Editing a minibinder against a bacterial DUF559 protein

The surface covered by the binder, on a bacterial DUF559 domain-containing protein, consisted of an exposed β-strand edge and the helices on either side, dotted with acidic and amide side chains.

Target sequence: MKPYNKNLKQASRDLRNNMTDAEKLLWSRLRNKQILGLQFYRQKPILNYIVDFYCPAANLVIECDGSQHFTDDGLEVDRIRDEALMQLGLKVLRFDNGQVVGQLDDAVDQIYESLNNN

Starting binder, 67 residues: QKMRELIVRLRRKKTGLEITNTYRSTPNGGEYIRVRRSGKAPKKETRKLYREAYKLFRKELKKFLAQ

Co-folded model of the target and the binder:
Amino acid sequence: MKPYNKNLKQASRDLRNNMTDAEKLLWSRLRNKQILGLQFYRQKPILNYIVDFYCPAANLVIECDGSQHFTDDGLEVDRIRDEALMQLGLKVLRFDNGQVVGQLDDAVDQIYESLNNN
Amino acid sequence: QKMRELIVRLRRKKTGLEITNTYRSTPNGGEYIRVRRSGKAPKKETRKLYREAYKLFRKELKKFLAQ
């Protein structure tokens, strides 16, 4: 008998810990309307998903890779999630956690470009 | 009229480190950009390749969107 909940718990903890560091760094640059005066939200529900960051004025969703959950961020779950968000007409920008932690300014530049080229 | 896709890869032969930037769009205005890494390299080399890959990606994307 393979405990599904045990595997979910460990994977969720690992992702939560990783996501917290990258999420904190990225939030420090998004909060308080720092980006073009636009409001960003954390952990915003969209469809049956909770997205990492959301800017309603720009229809922009930002996700950090490595925020895998057995229920949320498995490989197939990621693909289904991204496709559903795209079908709503949202822009999805997905970063590698290593990029966020190691090259935060470059990630922020990509966010600026996504907002300006629309 | 269907999804449009651009994939730009930059790979360092000596280390096997590869950065892939992917753009996808749908007719209803949906867009998707993902940066991914495969392989390993020292921290400085990895930062350099992310920046080079992003710079190349921006150049190619501007051409792609102008089509």

Binder residues 31 to 35, in its third strand, paired backbone to backbone with target L90, V92 and R94. Binder Y32 lay against target D82 and M86, while the binder's helix presented R47, Y50, R51, Y54 and R58 to the target stretch from D96 to E113. Structures and outcomes were computed rather than measured, each edit's effect being inferred from the modelled interface. Every edit was made in the binder and compared with the running best, initially the starting design.

The R37E/R47E design was a poorer predicted binder. In the binder, R37 of the third strand had grazed target D96, and helical R47 had rested on target Q103. The variant could not be placed reliably. Two charge reversals facing an acidic surface may have caused repulsion, but their effects could not be separated.

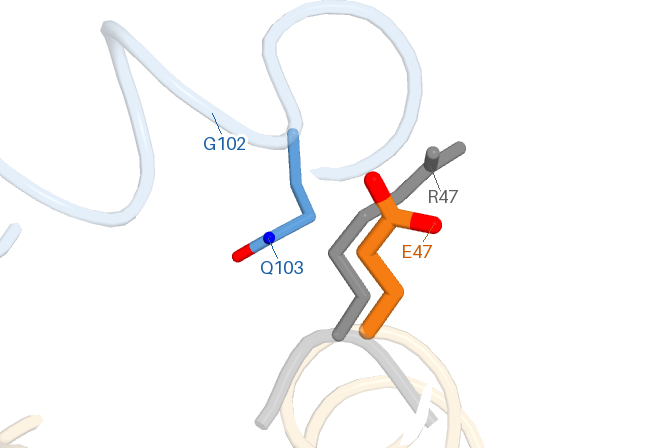
R47E near target G102 and Q103, with the old side chain gray, the new one orange and target residues blue. The close-ups each come from a single predicted structure, whose polar contacts are dashed; the description keeps to bonds found in a majority of the models.

G30V ranked worse. Binder G30, early in the third strand, had made only glancing contact with target M86, G89 and L90, and the valine design had no dependable pose. A branched side chain may have been too bulky for this spot or ill suited to its backbone shape.

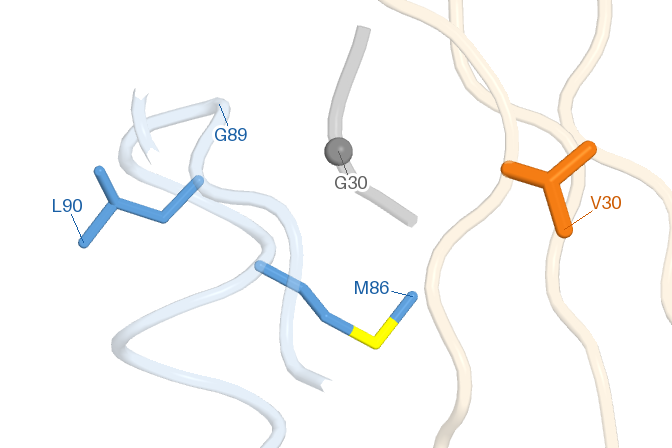
G30V laid onto the earlier design's pose, beside target M86, G89 and L90.

K44S left computed binding about the same. Neither lysine nor serine at this helix position touched the target consistently, which probably explained the tolerance.

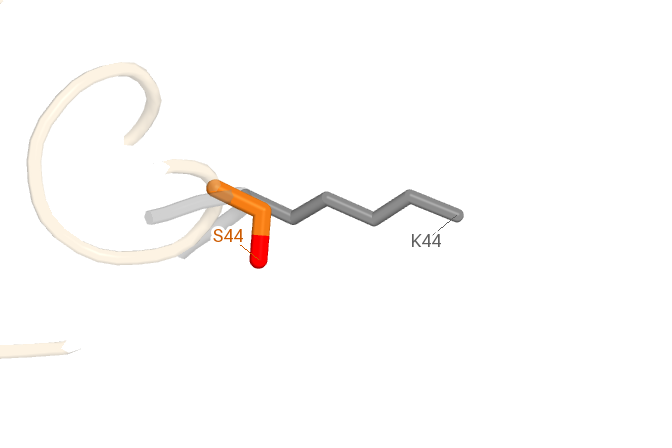
K44S, with no target residue close enough to be drawn.

R37K ranked level with the running best. Lysine kept the positive charge, and the light touch on target D96 became a backbone hydrogen bond. That bond also appeared with arginine in the K44S design, so it was no special property of lysine.

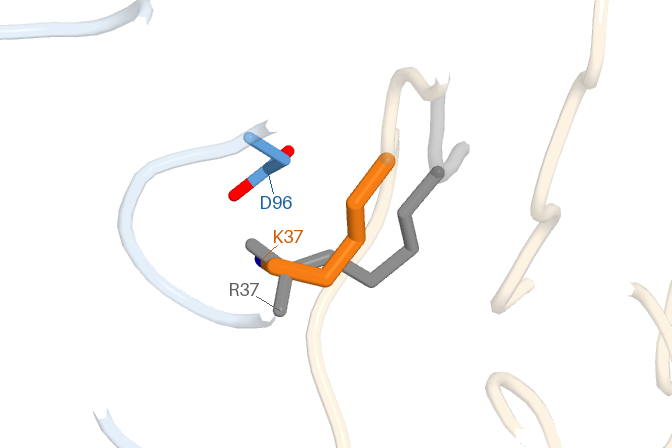
R37K beside target D96.

With R58Y, computed binding was essentially unchanged. This binder helix position lost its salt bridge to target E113, but the ring still packed against that residue. A new salt bridge between binder R24 and target E83 may have offered some compensation.

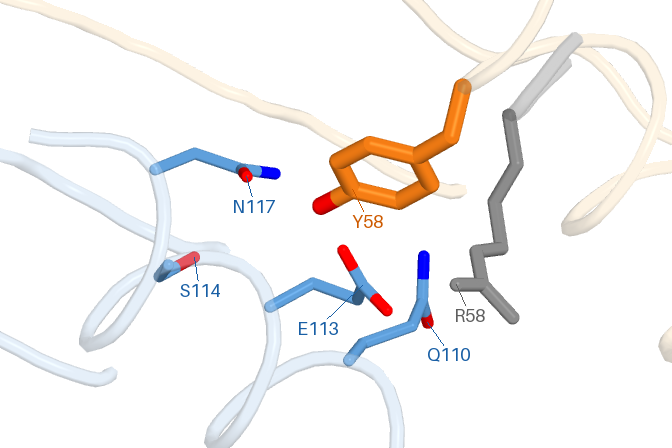
R58Y near target Q110, E113 and S114.

R58H was likewise computed to be neutral. Histidine lay against target E113 and hydrogen-bonded to target Q110. Together with the tyrosine result, this suggested that the salt bridge was dispensable in the starting design when a ring supplied packing.

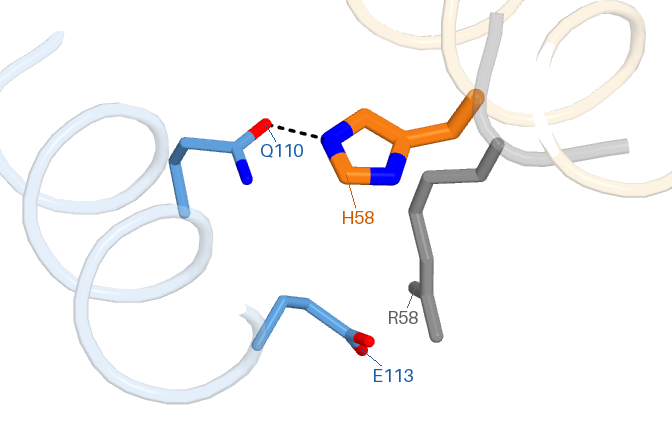
R58H beside target Q110 and E113.

Y54F was a far better predicted binder and became the running best. Tyrosine in the binder's helix had packed on target Q110 and hydrogen-bonded to E113, whereas phenylalanine, lacking the hydroxyl, settled against target D106 and D109. Binder Y50 also reached target G98, and binder R37 and R47 made backbone hydrogen bonds to target D96 and Q103. The gain may have reflected a better seating of the whole helix.

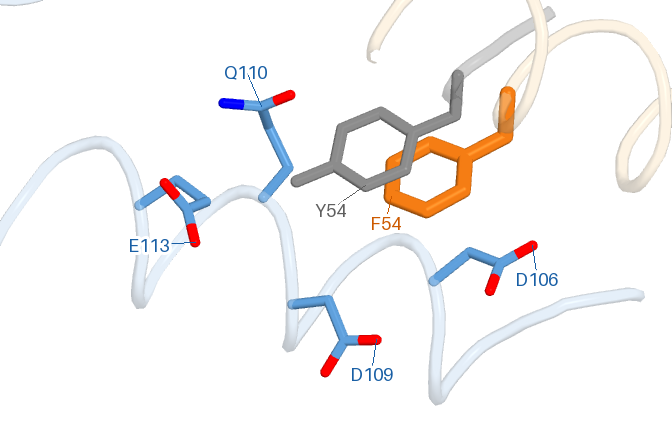
Y54F among target D106, D109, Q110 and E113.

Computed binding went down sharply with R58K. Lysine preserved the salt bridge to target E113 but no longer packed against it, and binder R47 lost its hold on target G102 and its backbone bond to Q103. Charge alone appeared insufficient. The flat groups of arginine, tyrosine and histidine may have packed better, although those rings were tested before Y54F.

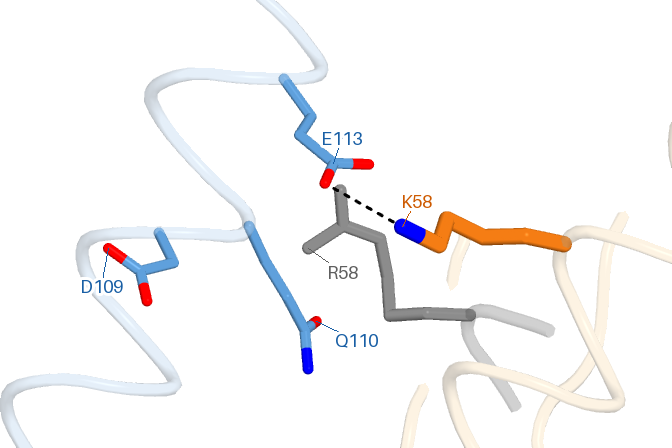
R58K near target D109, Q110 and E113.

T26L ranked better and joined Y54F in the running best. Threonine in the binder's second strand had scarcely reached target M86, while leucine packed against both M86 and Q87. The longer, nonpolar side chain plausibly covered more of the exposed methionine.

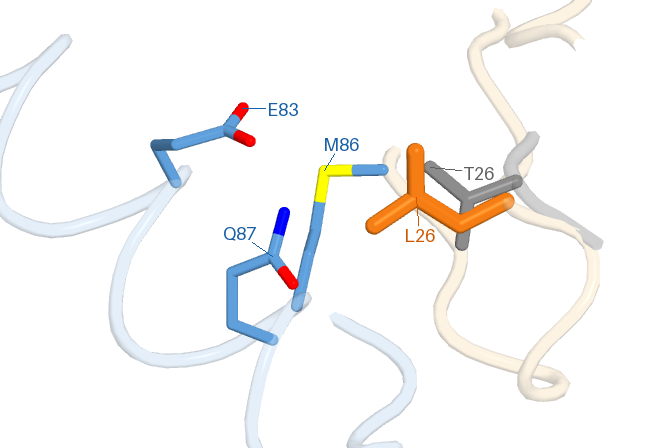
T26L beside target E83, M86 and Q87.

I33L/R37Y was computed to be strongly unfavorable. Binder L33 retained the isoleucine's backbone pairing with target V92 and R94 and its packing on L93. Binder Y37 lost the backbone bond to target D96, only skimming D96 and Q99. The visible damage lay nearer position 37, but leucine's weaker preference for strands could also have mattered.

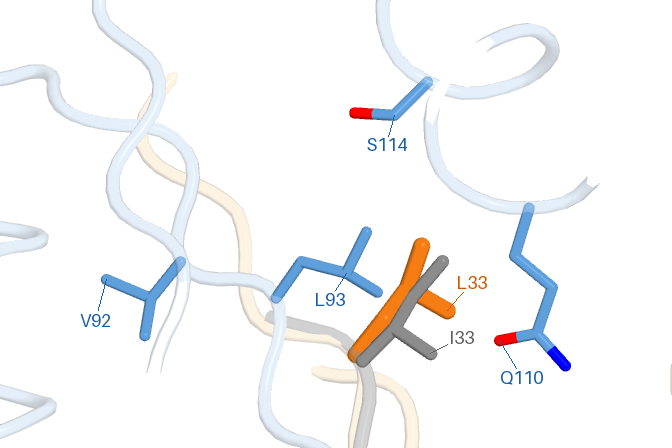
I33L near target V92, L93 and Q110.

R37Q ranked far worse. Glutamine kept the backbone bond to target D96, yet binder Y50 lost its hydrogen bond to that aspartate, and binder R47 lost contacts with target G102 and Q103. Since lysine had been tolerated, and the designs bearing glutamate or tyrosine had also suffered, positive charge near D96 was probably useful.

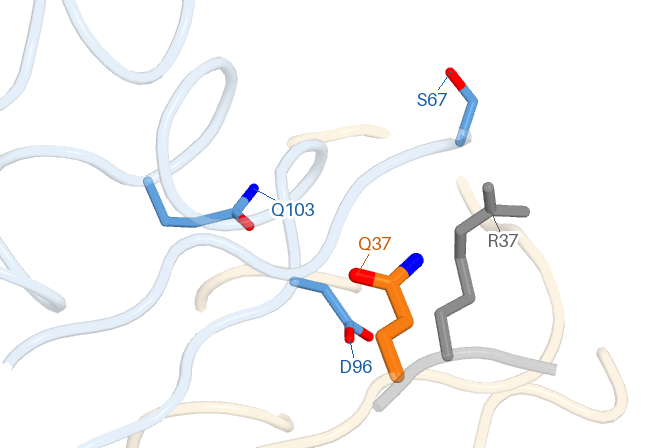
R37Q near target S67, D96 and Q103.

S25A/R51D gave a much poorer predicted binder. Position 25, in the binder's second strand, remained marginally in contact with target M86. Helical R51 had hydrogen-bonded to target Q103, formed a salt bridge with D106 and packed on both; aspartate instead set a negative charge beside D106. Repulsion was a likely cause, though the edits were not tested separately.

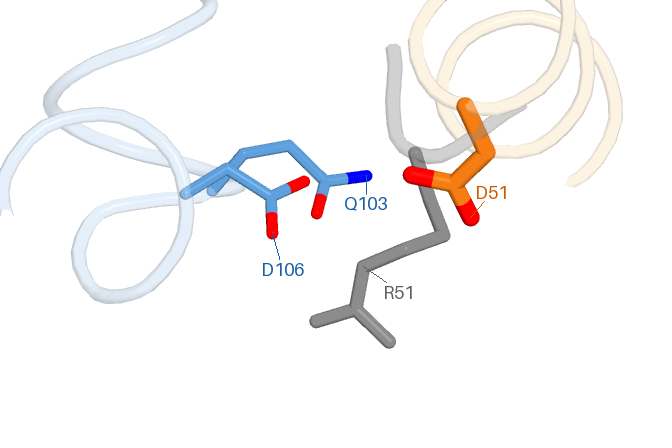
R51D beside target Q103 and D106.

For R24Y/R34G, computed binding went down steeply. Tyrosine at position 24, in the binder's second strand, turned a slight contact with target M86 into packing. Glycine at binder position 34 gave up salt bridges to target D65 and D78 and most contact with R94. Those losses, and glycine's flexibility within the pairing strand, may have outweighed any benefit from the ring.

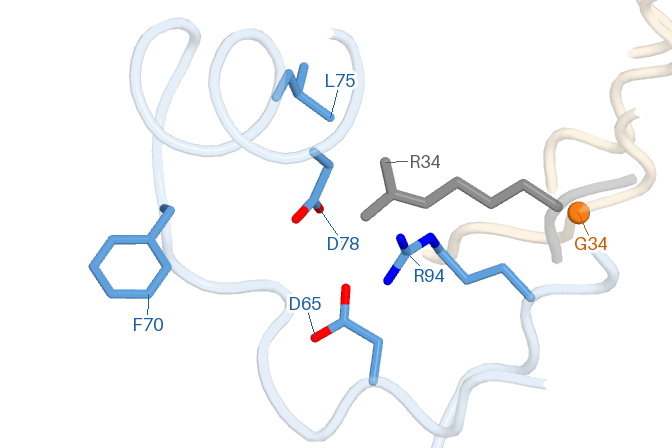
R34G near target D65, D78 and R94.

G30S made no appreciable difference to computed binding. Serine packed against target M86 and G89 and hydrogen-bonded to the M86 backbone. In exchange, binder L26 and N28 lost contacts with target Q87, and binder E31 lost its pairing with target L90. A small side chain seemed to fit where valine had not, without a net gain.

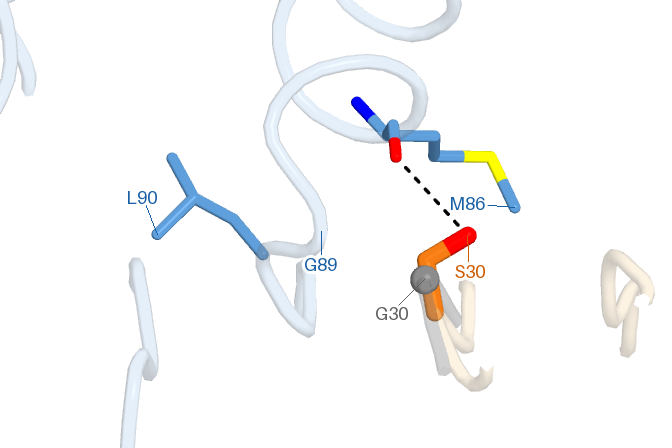
G30S beside target M86, G89 and L90.

F54R ranked worse. Arginine formed a salt bridge with target E113 and still lay on D109, but surrendered the ring's packing on target D106 and Q110. Even among acidic neighbors, a broad aromatic face appeared more useful here than a positive charge.

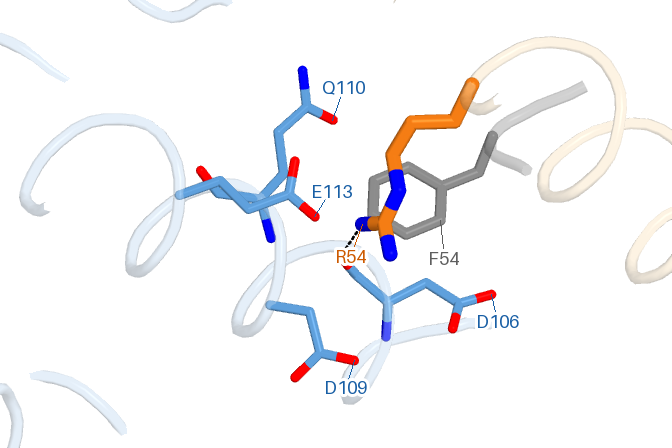
F54R among target D106, D109, Q110 and E113.

The L26N/R47E design was a far poorer predicted binder. Binder N26 kept the leucine's contact with target M86 but not with Q87. Binder E47 stayed against target G102 and kept its backbone bond to Q103, but lost arginine's hydrogen bond to the G102 backbone. Binder R51 also lost its salt bridge to target D106. Reduced nonpolar packing, charge reversal or both could have been responsible.

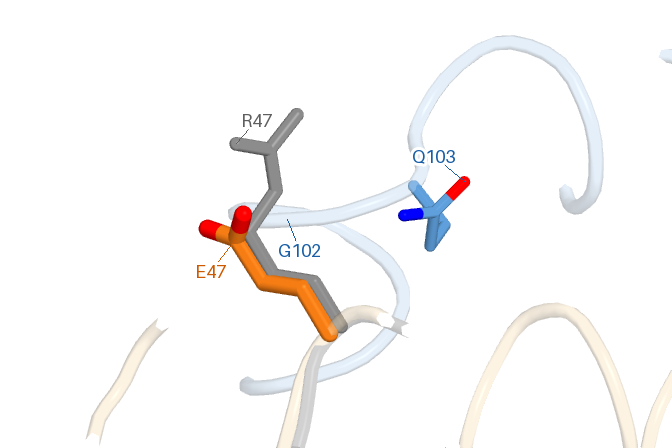
R47E beside target G102 and Q103.

Computed binding went up with K48E/F54Y, and this design, still carrying T26L, became the running best. Helix position 48 only brushed target Q103 with either side chain. The restored tyrosine kept phenylalanine's packing on target D106, D109 and Q110 and added hydrogen bonds to D109 and the Q110 backbone, a different arrangement from that of the starting tyrosine. The hydroxyl was therefore not inherently unfavorable, though neither edit could be credited alone.

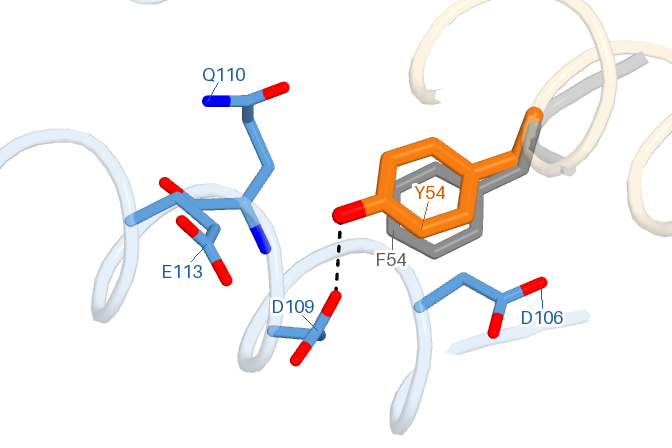
F54Y among target D106, D109, Q110 and E113.

S25G was computed to be highly unfavorable. Both side chains left the binder only lightly touching target M86, so local contacts did not explain the drop. Glycine may have loosened the binder's sheet; farther away, binder R47 lost contacts with target G102 and Q103, and binder Y50 with target G98.

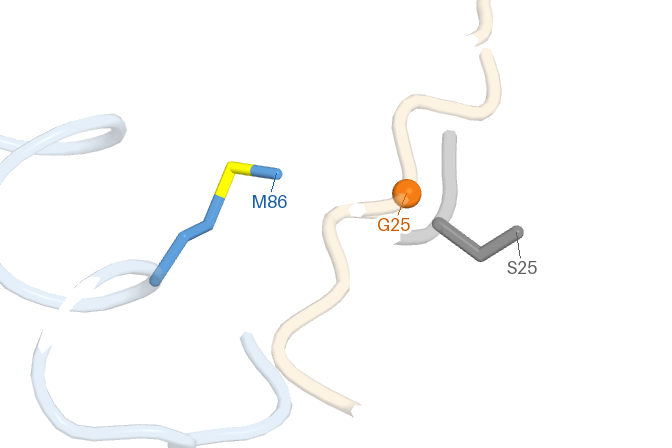
S25G near target M86.

F57Y ranked much worse. Phenylalanine in the binder's helix had just reached target Q110, and tyrosine made no lasting target contact. Binder R36, R37 and R47 lost contacts with target L75, D96 and G102, respectively. The added hydroxyl may have disturbed the binder's own packing, since so slight a direct contact hardly accounted for the result.

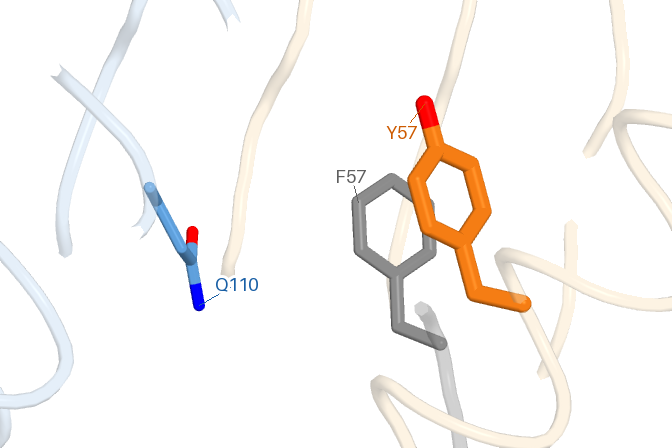
F57Y near target Q110.

The best design overall was the one produced by K48E/F54Y. It differed from the start only by T26L/K48E, position 54 having returned to tyrosine, yet it was a far better predicted binder, with a confidently modelled interface.

Final binder: QKMRELIVRLRRKKTGLEITNTYRSLPNGGEYIRVRRSGKAPKKETRELYREAYKLFRKELKKFLAQ

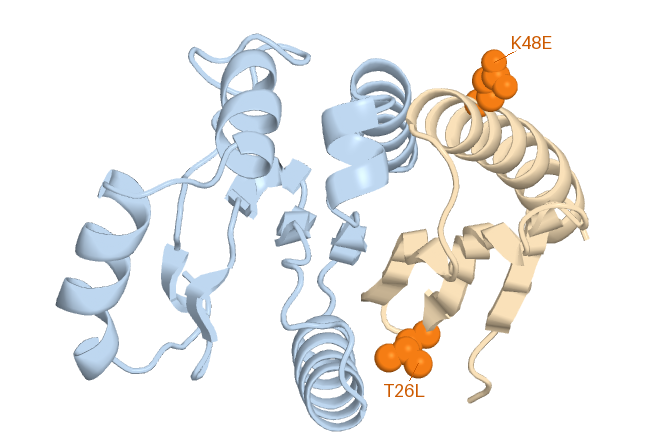
The whole final complex, with the target pale blue, the binder pale orange and side chains that differ from the start as orange spheres.

Against this target, the predictions favored a binder strand paired with target L90, V92 and R94, supported on both sides. On one side, they favored nonpolar leucine at binder position 26 over target M86 and Q87, with Y32 against target D82 and M86 and a small residue at binder position 30. On the other, they favored an aromatic ring at binder position 54 across target D106, D109 and Q110, with binder Y50 retained near target D96 and Q99. Binder position 58 appeared to need a side chain that could pack on target E113, as arginine did.

The predictions also favored positive charge at binder position 37, near target D96. The better-ranked designs kept binder R34 facing target D65 and D78, R47 beside G102, and R51 facing D106, although evidence for these came only from paired edits. Changes to avoid, on the same computed evidence, were acidic replacements for those arginines facing the target's D96-to-D106 stretch, glycine at binder positions 25 or 34, valine at 30, arginine at 54, tyrosine at 57 and lysine at 58.